# Ranking nanobody variants against a baseplate protein J-like domain

The target was a baseplate protein J-like domain-containing protein from a marine sediment metagenome.

Target sequence: MADRRAFMAYDIENQIADTEGKTAGKIYEKIIDITSAEIKLLVTAPKLLVDAPGTKKVLEFVSAVLYIDYNSTTYDTNTSLTVQTVTGNTALSGAVTGTNFLHKTADAYTVMAPLGTAAGVVTDVNDGLELVAIGIPATGNSPMKIKIAYRIHDFN

Starting nanobody, numbered sequentially along the chain: EVQLLESGGGEVQPGGSLRLSCAASGFTISSNLMSWYRQAPGKQREWVSTIIEDGEAVYAESVKGRFTISRDNAKNTLYLQMSSLRAEDTAVYYCAAAMNSPEDGRGVIYWGQGTLVTVKP

The two are predicted to dock like this:
Amino acid sequence: MADRRAFMAYDIENQIADTEGKTAGKIYEKIIDITSAEIKLLVTAPKLLVDAPGTKKVLEFVSAVLYIDYNSTTYDTNTSLTVQTVTGNTALSGAVTGTNFLHKTADAYTVMAPLGTAAGVVTDVNDGLELVAIGIPATGNSPMKIKIAYRIHDFN
Amino acid sequence: EVQLLESGGGEVQPGGSLRLSCAASGFTISSNLMSWYRQAPGKQREWVSTIIEDGEAVYAESVKGRFTISRDNAKNTLYLQMSSLRAEDTAVYYCAAAMNSPEDGRGVIYWGQGTLVTVKP
């Protein structure tokens, strides 16, 4: 008889011990759809990815995978994308350059890695995660998705 | 040289309407991202709406369906039509223009002085 627990996603969540010496911390994943209009405005209106987790909690950025769903016109500006904290505007990810993502002329996937230090991957208390860009594309019509992986740390 | 001058703020009852205007000079609004932001007392400035160069409009969830951003390219003027106003819409509203710096290609935001909108009980 097949083990039904093998295809129930939330059972996996309790198998990894966290930094407090308990069962390992749960990795949450979200997929956020981002329209081409929203991509063009990431400088002026960063895209919320993960809400602030509540009082006395912090978020840890684990990784993300970016997906570009190529339409017909590539983005013309070589702008970089990063994940940052919502209130503090602190970068938590490495930059994904336009050459590696937004300038693509076909469907593509790109990994967004956390910064190389632990201080660069955890938010301040009760702060969220958002996607931001450095520059503003003048052209481009491809939507994207971001699959973000994160942890919630509660020291209560 | 870039200037943004907001007008149209005032007091209104809940459920009322106001139209904000932003006269721009020193650049062409149709070639740039034009946005409205607002800042309530004691809170951080929050994004409200943007109209992009091709005329597509994007809205914050809190105002979607109640606010409409538009522009008049002949007058170089940005508008925000606000309807079904609520007490939580009370804020100073700022016009903003975003454009890439010609020197390094980074996005730069230019701000207006703001216009106060007060929704009274």
């Amino acid at each position: 008889m097949a083990d039904r627990r093998a295809f129930m996603a939330y059972d996996i969540e309790n198998q990894i011990a966290d930094t407090e010496g308990k069962t390992a911390g749960k990795i949450y994943e979200k997929i956020i759809d981002i329209t081409s209009a929203e991509i063009k405005l990431l400088v002026t209106a960063p895209k919320l990815l993960v809400d602030a987790p509540g009082t006395k909690k912090v978020l840890e950025f684990v990784s993300a995978v970016l997906y570009i769903d190529y339409n017909s016109t590539t983005y013309d500006t070589n702008t970089s994308l990063t994940v940052q904290t919502v209130t503090g505007n602190t970068a938590l990810s490495g930059a994904v350059t336009g050459t590696n993502f937004l300038h693509k002329t076909a469907d593509a996937y790109t990994v967004m890695a956390p910064l190389g230090t632990a201080a660069g991957v955890v938010t301040d208390v009760n702060d969220g995660l958002e996607l931001v860009a450095i520059g503003i594309p003048a052209t481009g019509n491809s939507p994207m998705k971001i699959k973000i992986a994160y942890r919630i740390h509660d020291f209560n | 040289e870039v200037q943004l001058l907001e007008s149209g703020g005032g007091e209104v009852q809940p459920g009322g309407s106001l139209r904000l205007s932003c006269a721009a000079s020193g650049f062409t609004i149709s070639s740039n991202l034009m946005s409205w932001y607002r800042q309530a007392p004691g809170k951080q400035r929050e994004w409200v709406s943007t109209i992009i160069e091709d005329g597509e409009a994007v809205y914050a969830e809190s105002v979607k369906g109640r606010f409409t951003i538009s522009r008049d390219n002949a007058k170089n003027t940005l508008y925000l039509q606000m309807s079904s106003l609520r007490a939580e819409d009370t804020a100073v509203y700022y016009c903003a223009a975003a454009m890439n710096s010609p020197e390094d290609g980074r996005g730069v935001i230019y701000w207006g002085q703001g216009t106060l909108v007060t929704v009274k009980p």

All structures and all shifts in binding described here were computed, and none was checked by experiment.

## I52L

I52L, in CDR2, came out ahead of the starting design in the prediction and became the parent. Isoleucine had only grazed target K40, whereas leucine rested against target L41 on the same helix. Framework Q44 also gained a contact with target T87. Moving the side chain's branch point outward probably helped it reach the hydrophobic face of the helix.

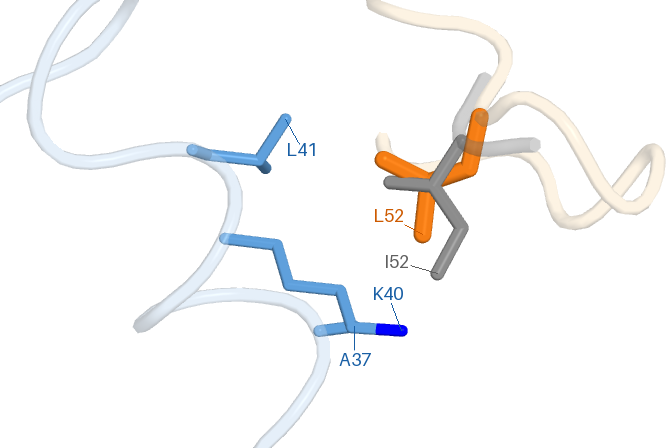
I52L beside target A37, K40 and L41, with the old side chain in gray, the new one in orange and target residues in blue. Throughout, dashed lines are the polar contacts of just the one model drawn; only those that persist from model to model count as bonds in the text.

## A98F

The CDR3 mutation A98F was predicted to impair binding severely and was dropped. Alanine had lightly touched target T44 and I136, and with phenylalanine the nanobody could not be placed reliably. There may have been too little room for an aromatic ring.

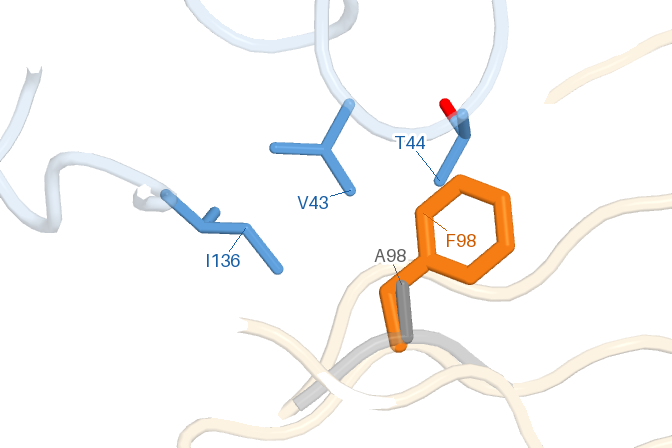
A98F overlaid on the parent's pose, with target V43, T44 and I136.

## L33V

L33V, in CDR1, ranked far worse, so leucine stayed. It had lain against target I136, while the valine variant had no dependable binding pose. Valine is also hydrophobic, which suggested that leucine's length and shape mattered.

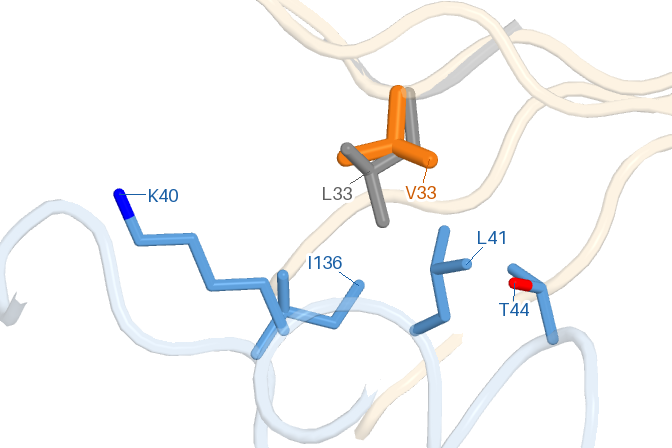
L33V overlaid on the parent's pose, with target K40, L41, T44 and I136.

## E53L/G107A

E53L/G107A came out far ahead in the prediction and became the new parent. In CDR2, E53 had formed a salt bridge with target K40 in the starting design, but had no stable partner after I52L. Leucine found a nonpolar contact with target A138 instead.

In CDR3, A107 kept glycine's backbone-to-backbone hydrogen bond with target I134 and added contacts with target V43 and I136, plausibly by filling a small gap with its methyl group. Both mutations added packing, and their contributions could not be separated.

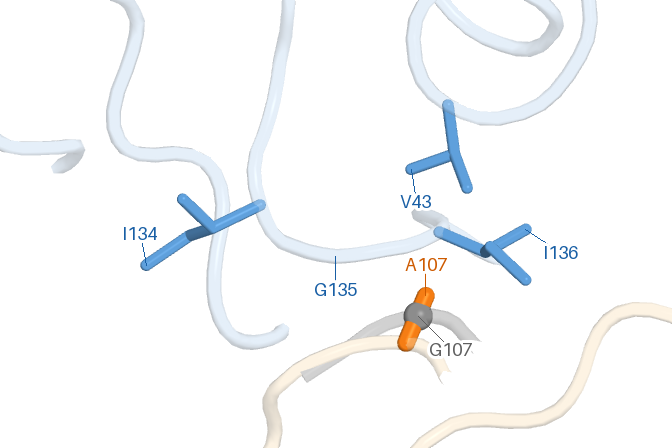
G107A with target V43, I134, G135 and I136.

## T50N/L52Y

The CDR2 pair T50N/L52Y was much less likely to bind, by the model, and was not kept. In the parent, T50 met target L41, and L52 by now spanned target A37, K40 and L41. The variant gave no trustworthy pose. A more polar amide or a bulky phenol could each have disturbed the fit around target L41.

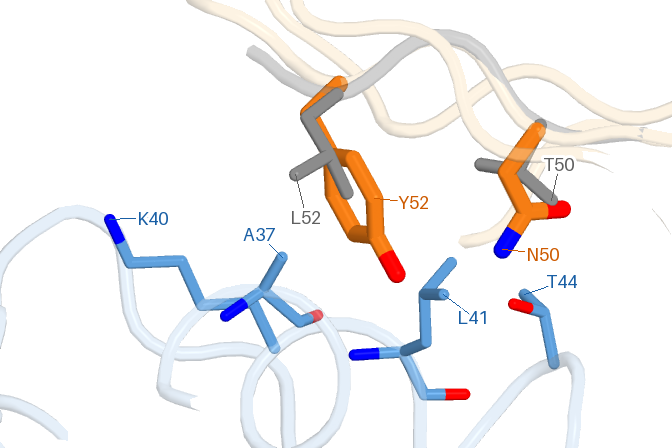
T50N/L52Y overlaid on the parent's pose, with target A37, K40, L41 and T44.

## L52I/R106L

L52I/R106L ranked far worse and left the parent unchanged. Isoleucine at 52 still reached target A37 and L41 but lost K40, and framework W47 lost its contact with target L41. In CDR3, leucine at 106 lay against target I134 as arginine had. The lost contacts and the earlier advantage of I52L pointed toward position 52, although R106L could also have contributed.

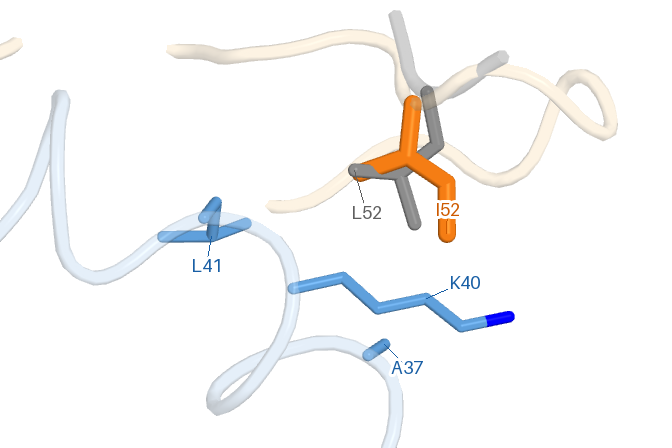
L52I with target A37, K40 and L41.

## N100I/R106M

N100I/R106M, both in CDR3, was predicted to be strongly deleterious and was discarded. N100 had nestled against target I136 and hydrogen-bonded to its backbone, while R106 had contacted target I134. No reliable complex emerged for the variant. An isoleucine side chain cannot make that hydrogen bond, which offered a likely explanation, but neither mutation was tested alone.

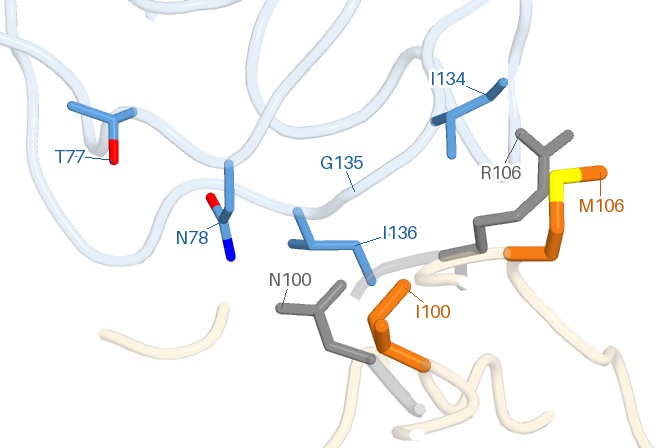
N100I/R106M with target T77, N78, I134, G135 and I136.

## L33N/M99Q

L33N/M99Q came out behind in the prediction, and the parent stood. Its L33 bridged target T44 and I136, and asparagine traded those contacts for a hydrogen bond to the backbone of target K40. Position 99 in CDR3 only brushed target I136 with either side chain. The new bond may not have repaid the lost packing, though an effect of M99Q could not be excluded.

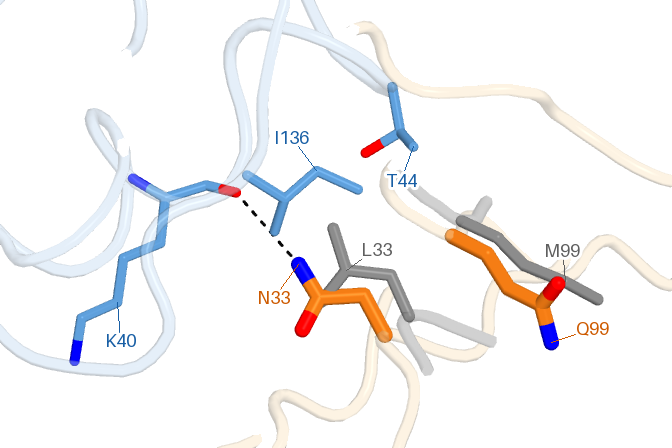
L33N/M99Q with target K40, T44 and I136.

## L33N/A98I

Combining L33N with A98I gave a variant that ranked far worse than the parent and was set aside. Here N33 retained contact with target I136 but not T44, while I98 pressed against both, where alanine had only skimmed them. Those added contacts did not explain the result. As with A98F, a larger side chain may have crowded the site.

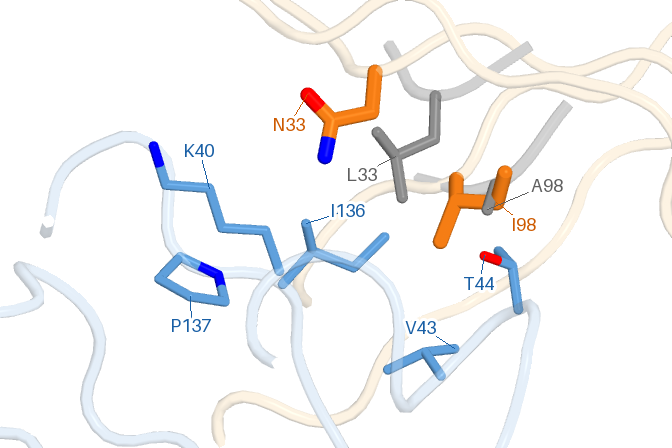
L33N/A98I with target K40, V43, T44, I136 and P137.

## L33G

By the model, L33G made binding much less likely, and it was rejected. Glycine removed the side chain that had joined target T44 and I136, and the nanobody's position became uncertain. An empty space at the interface, a more flexible CDR1, or both could have been responsible.

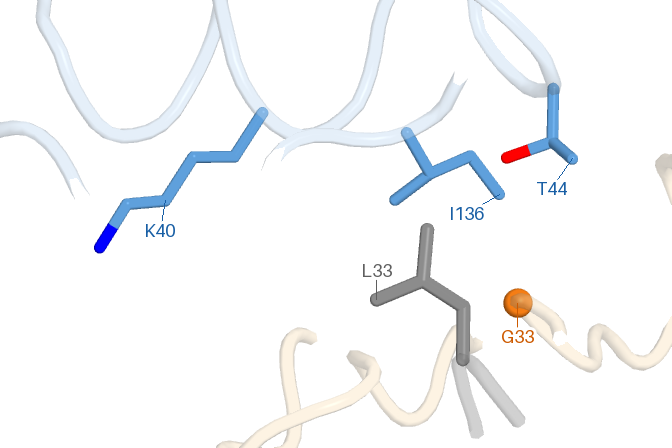
L33G with target K40, T44 and I136.

## L33W/S35D

The CDR1 pair L33W/S35D fell far behind in the prediction and was not carried forward. In the parent, L33 sat against target T44 and I136, with S35 just reaching T44. The variant could not be positioned with confidence. Tryptophan may have been too large, and aspartate may have put a charge in a partly buried spot.

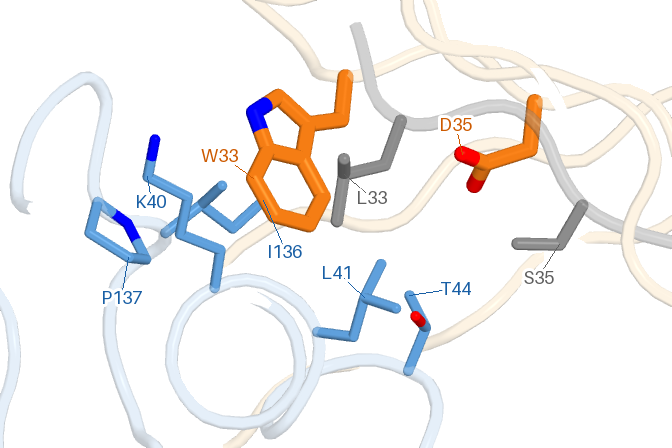
L33W/S35D with target K40, L41, T44, I136 and P137.

## L33D/V58G

L33D/V58G was predicted to impair binding greatly, so the parent was retained. Aspartate replaced leucine's packing against target T44 and I136 with glancing contacts to K40 and I136. In CDR2, glycine gave up most of valine's contact with target L41, and L52 lost target A37.

New interactions did appear: binder W47 met target T44, binder T50 hydrogen-bonded to it, and binder D54 formed a salt bridge with target K40. They apparently did not make up for the lost hydrophobic packing.

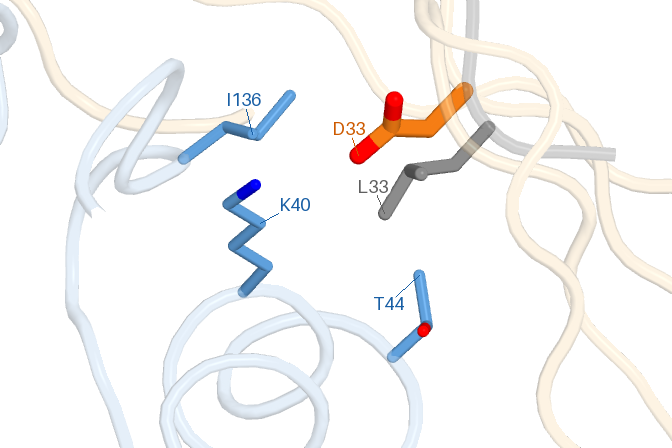
L33D with target K40, T44 and I136.

## N32A

N32A, in CDR1, was predicted to be beneficial and was added to the parent. Neither asparagine nor alanine made a consistent contact with the target, so the contacts offered no explanation. An effect on the loop's shape next to L33 was one possibility.

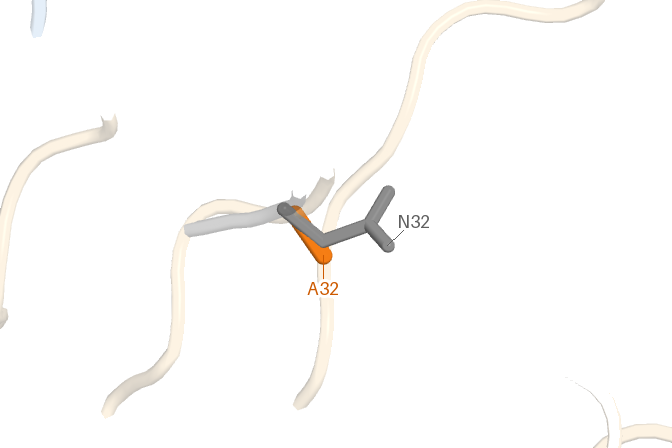
N32A, with no target residue close enough to be drawn.

## L53R

L53R ranked worse, and leucine was kept in CDR2. Both side chains contacted target A138, so no lost contact accounted for the difference. A charged, flexible arginine was perhaps a poorer match for that small nonpolar residue.

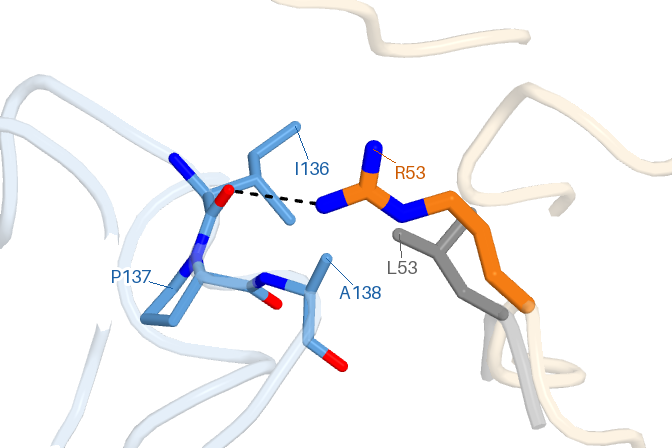
L53R with target I136, P137 and A138.

## R106I

The prediction for R106I was about neutral, and the parent kept its arginine. Both residues leaned on target I134, which suggested that this CDR3 contact relied on the aliphatic part of the side chain more than on its charge.

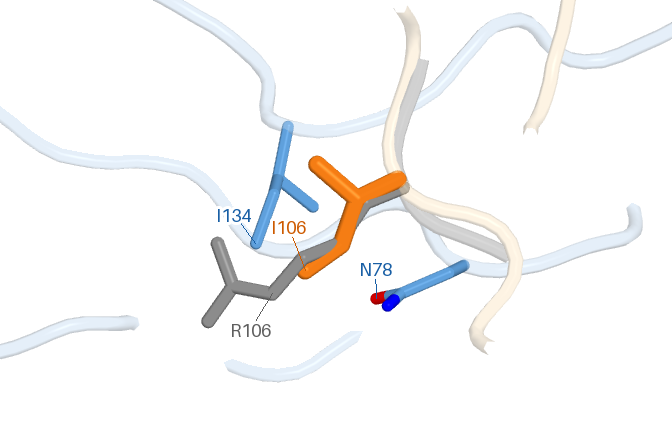
R106I with target N78 and I134.

## The best design and what the predictions favor

The best design carried N32A/I52L/E53L/G107A. It ranked far better than the start, and its interface was predicted with confidence.

Final sequence: EVQLLESGGGEVQPGGSLRLSCAASGFTISSALMSWYRQAPGKQREWVSTILLDGEAVYAESVKGRFTISRDNAKNTLYLQMSSLRAEDTAVYYCAAAMNSPEDGRAVIYWGQGTLVTVKP

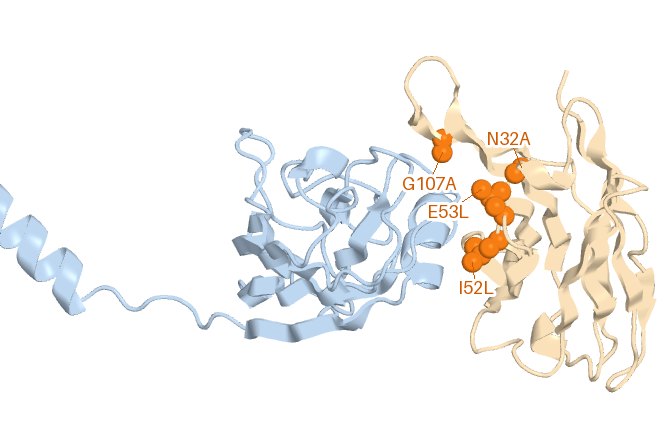
The final complex, with the target in pale blue, the nanobody in pale orange and the side chains that differ from the start as orange spheres.

The predictions favor a binder that covers two neighboring target surfaces, the helix from A37 to T44 and the loop from I134 to A138, with well-fitted, mostly nonpolar side chains. Binder W47, T50, L52 and V58 surrounded target L41, with leucine preferred over isoleucine at 52. Binder L33 and A107 each linked the helix to target I136, while I109 met target V43. At 53, leucine suited target A138 better than arginine did.

Three hydrogen bonds to the target backbone appear worth preserving: binder Y37 to target T44, binder N100 to target I136, and the backbone of binder A107 to target I134. Position 106 accepted arginine or isoleucine, and alanine was favored over asparagine at 32 despite having no steady contact.

Above all, the predictions favor keeping leucine at 33, since every variant that replaced it ranked worse, whether alone or paired with another mutation. They also argue against bulk at 98, and, on the evidence of paired mutations, against giving up hydrophobic packing around target L41 and I136 for new polar contacts.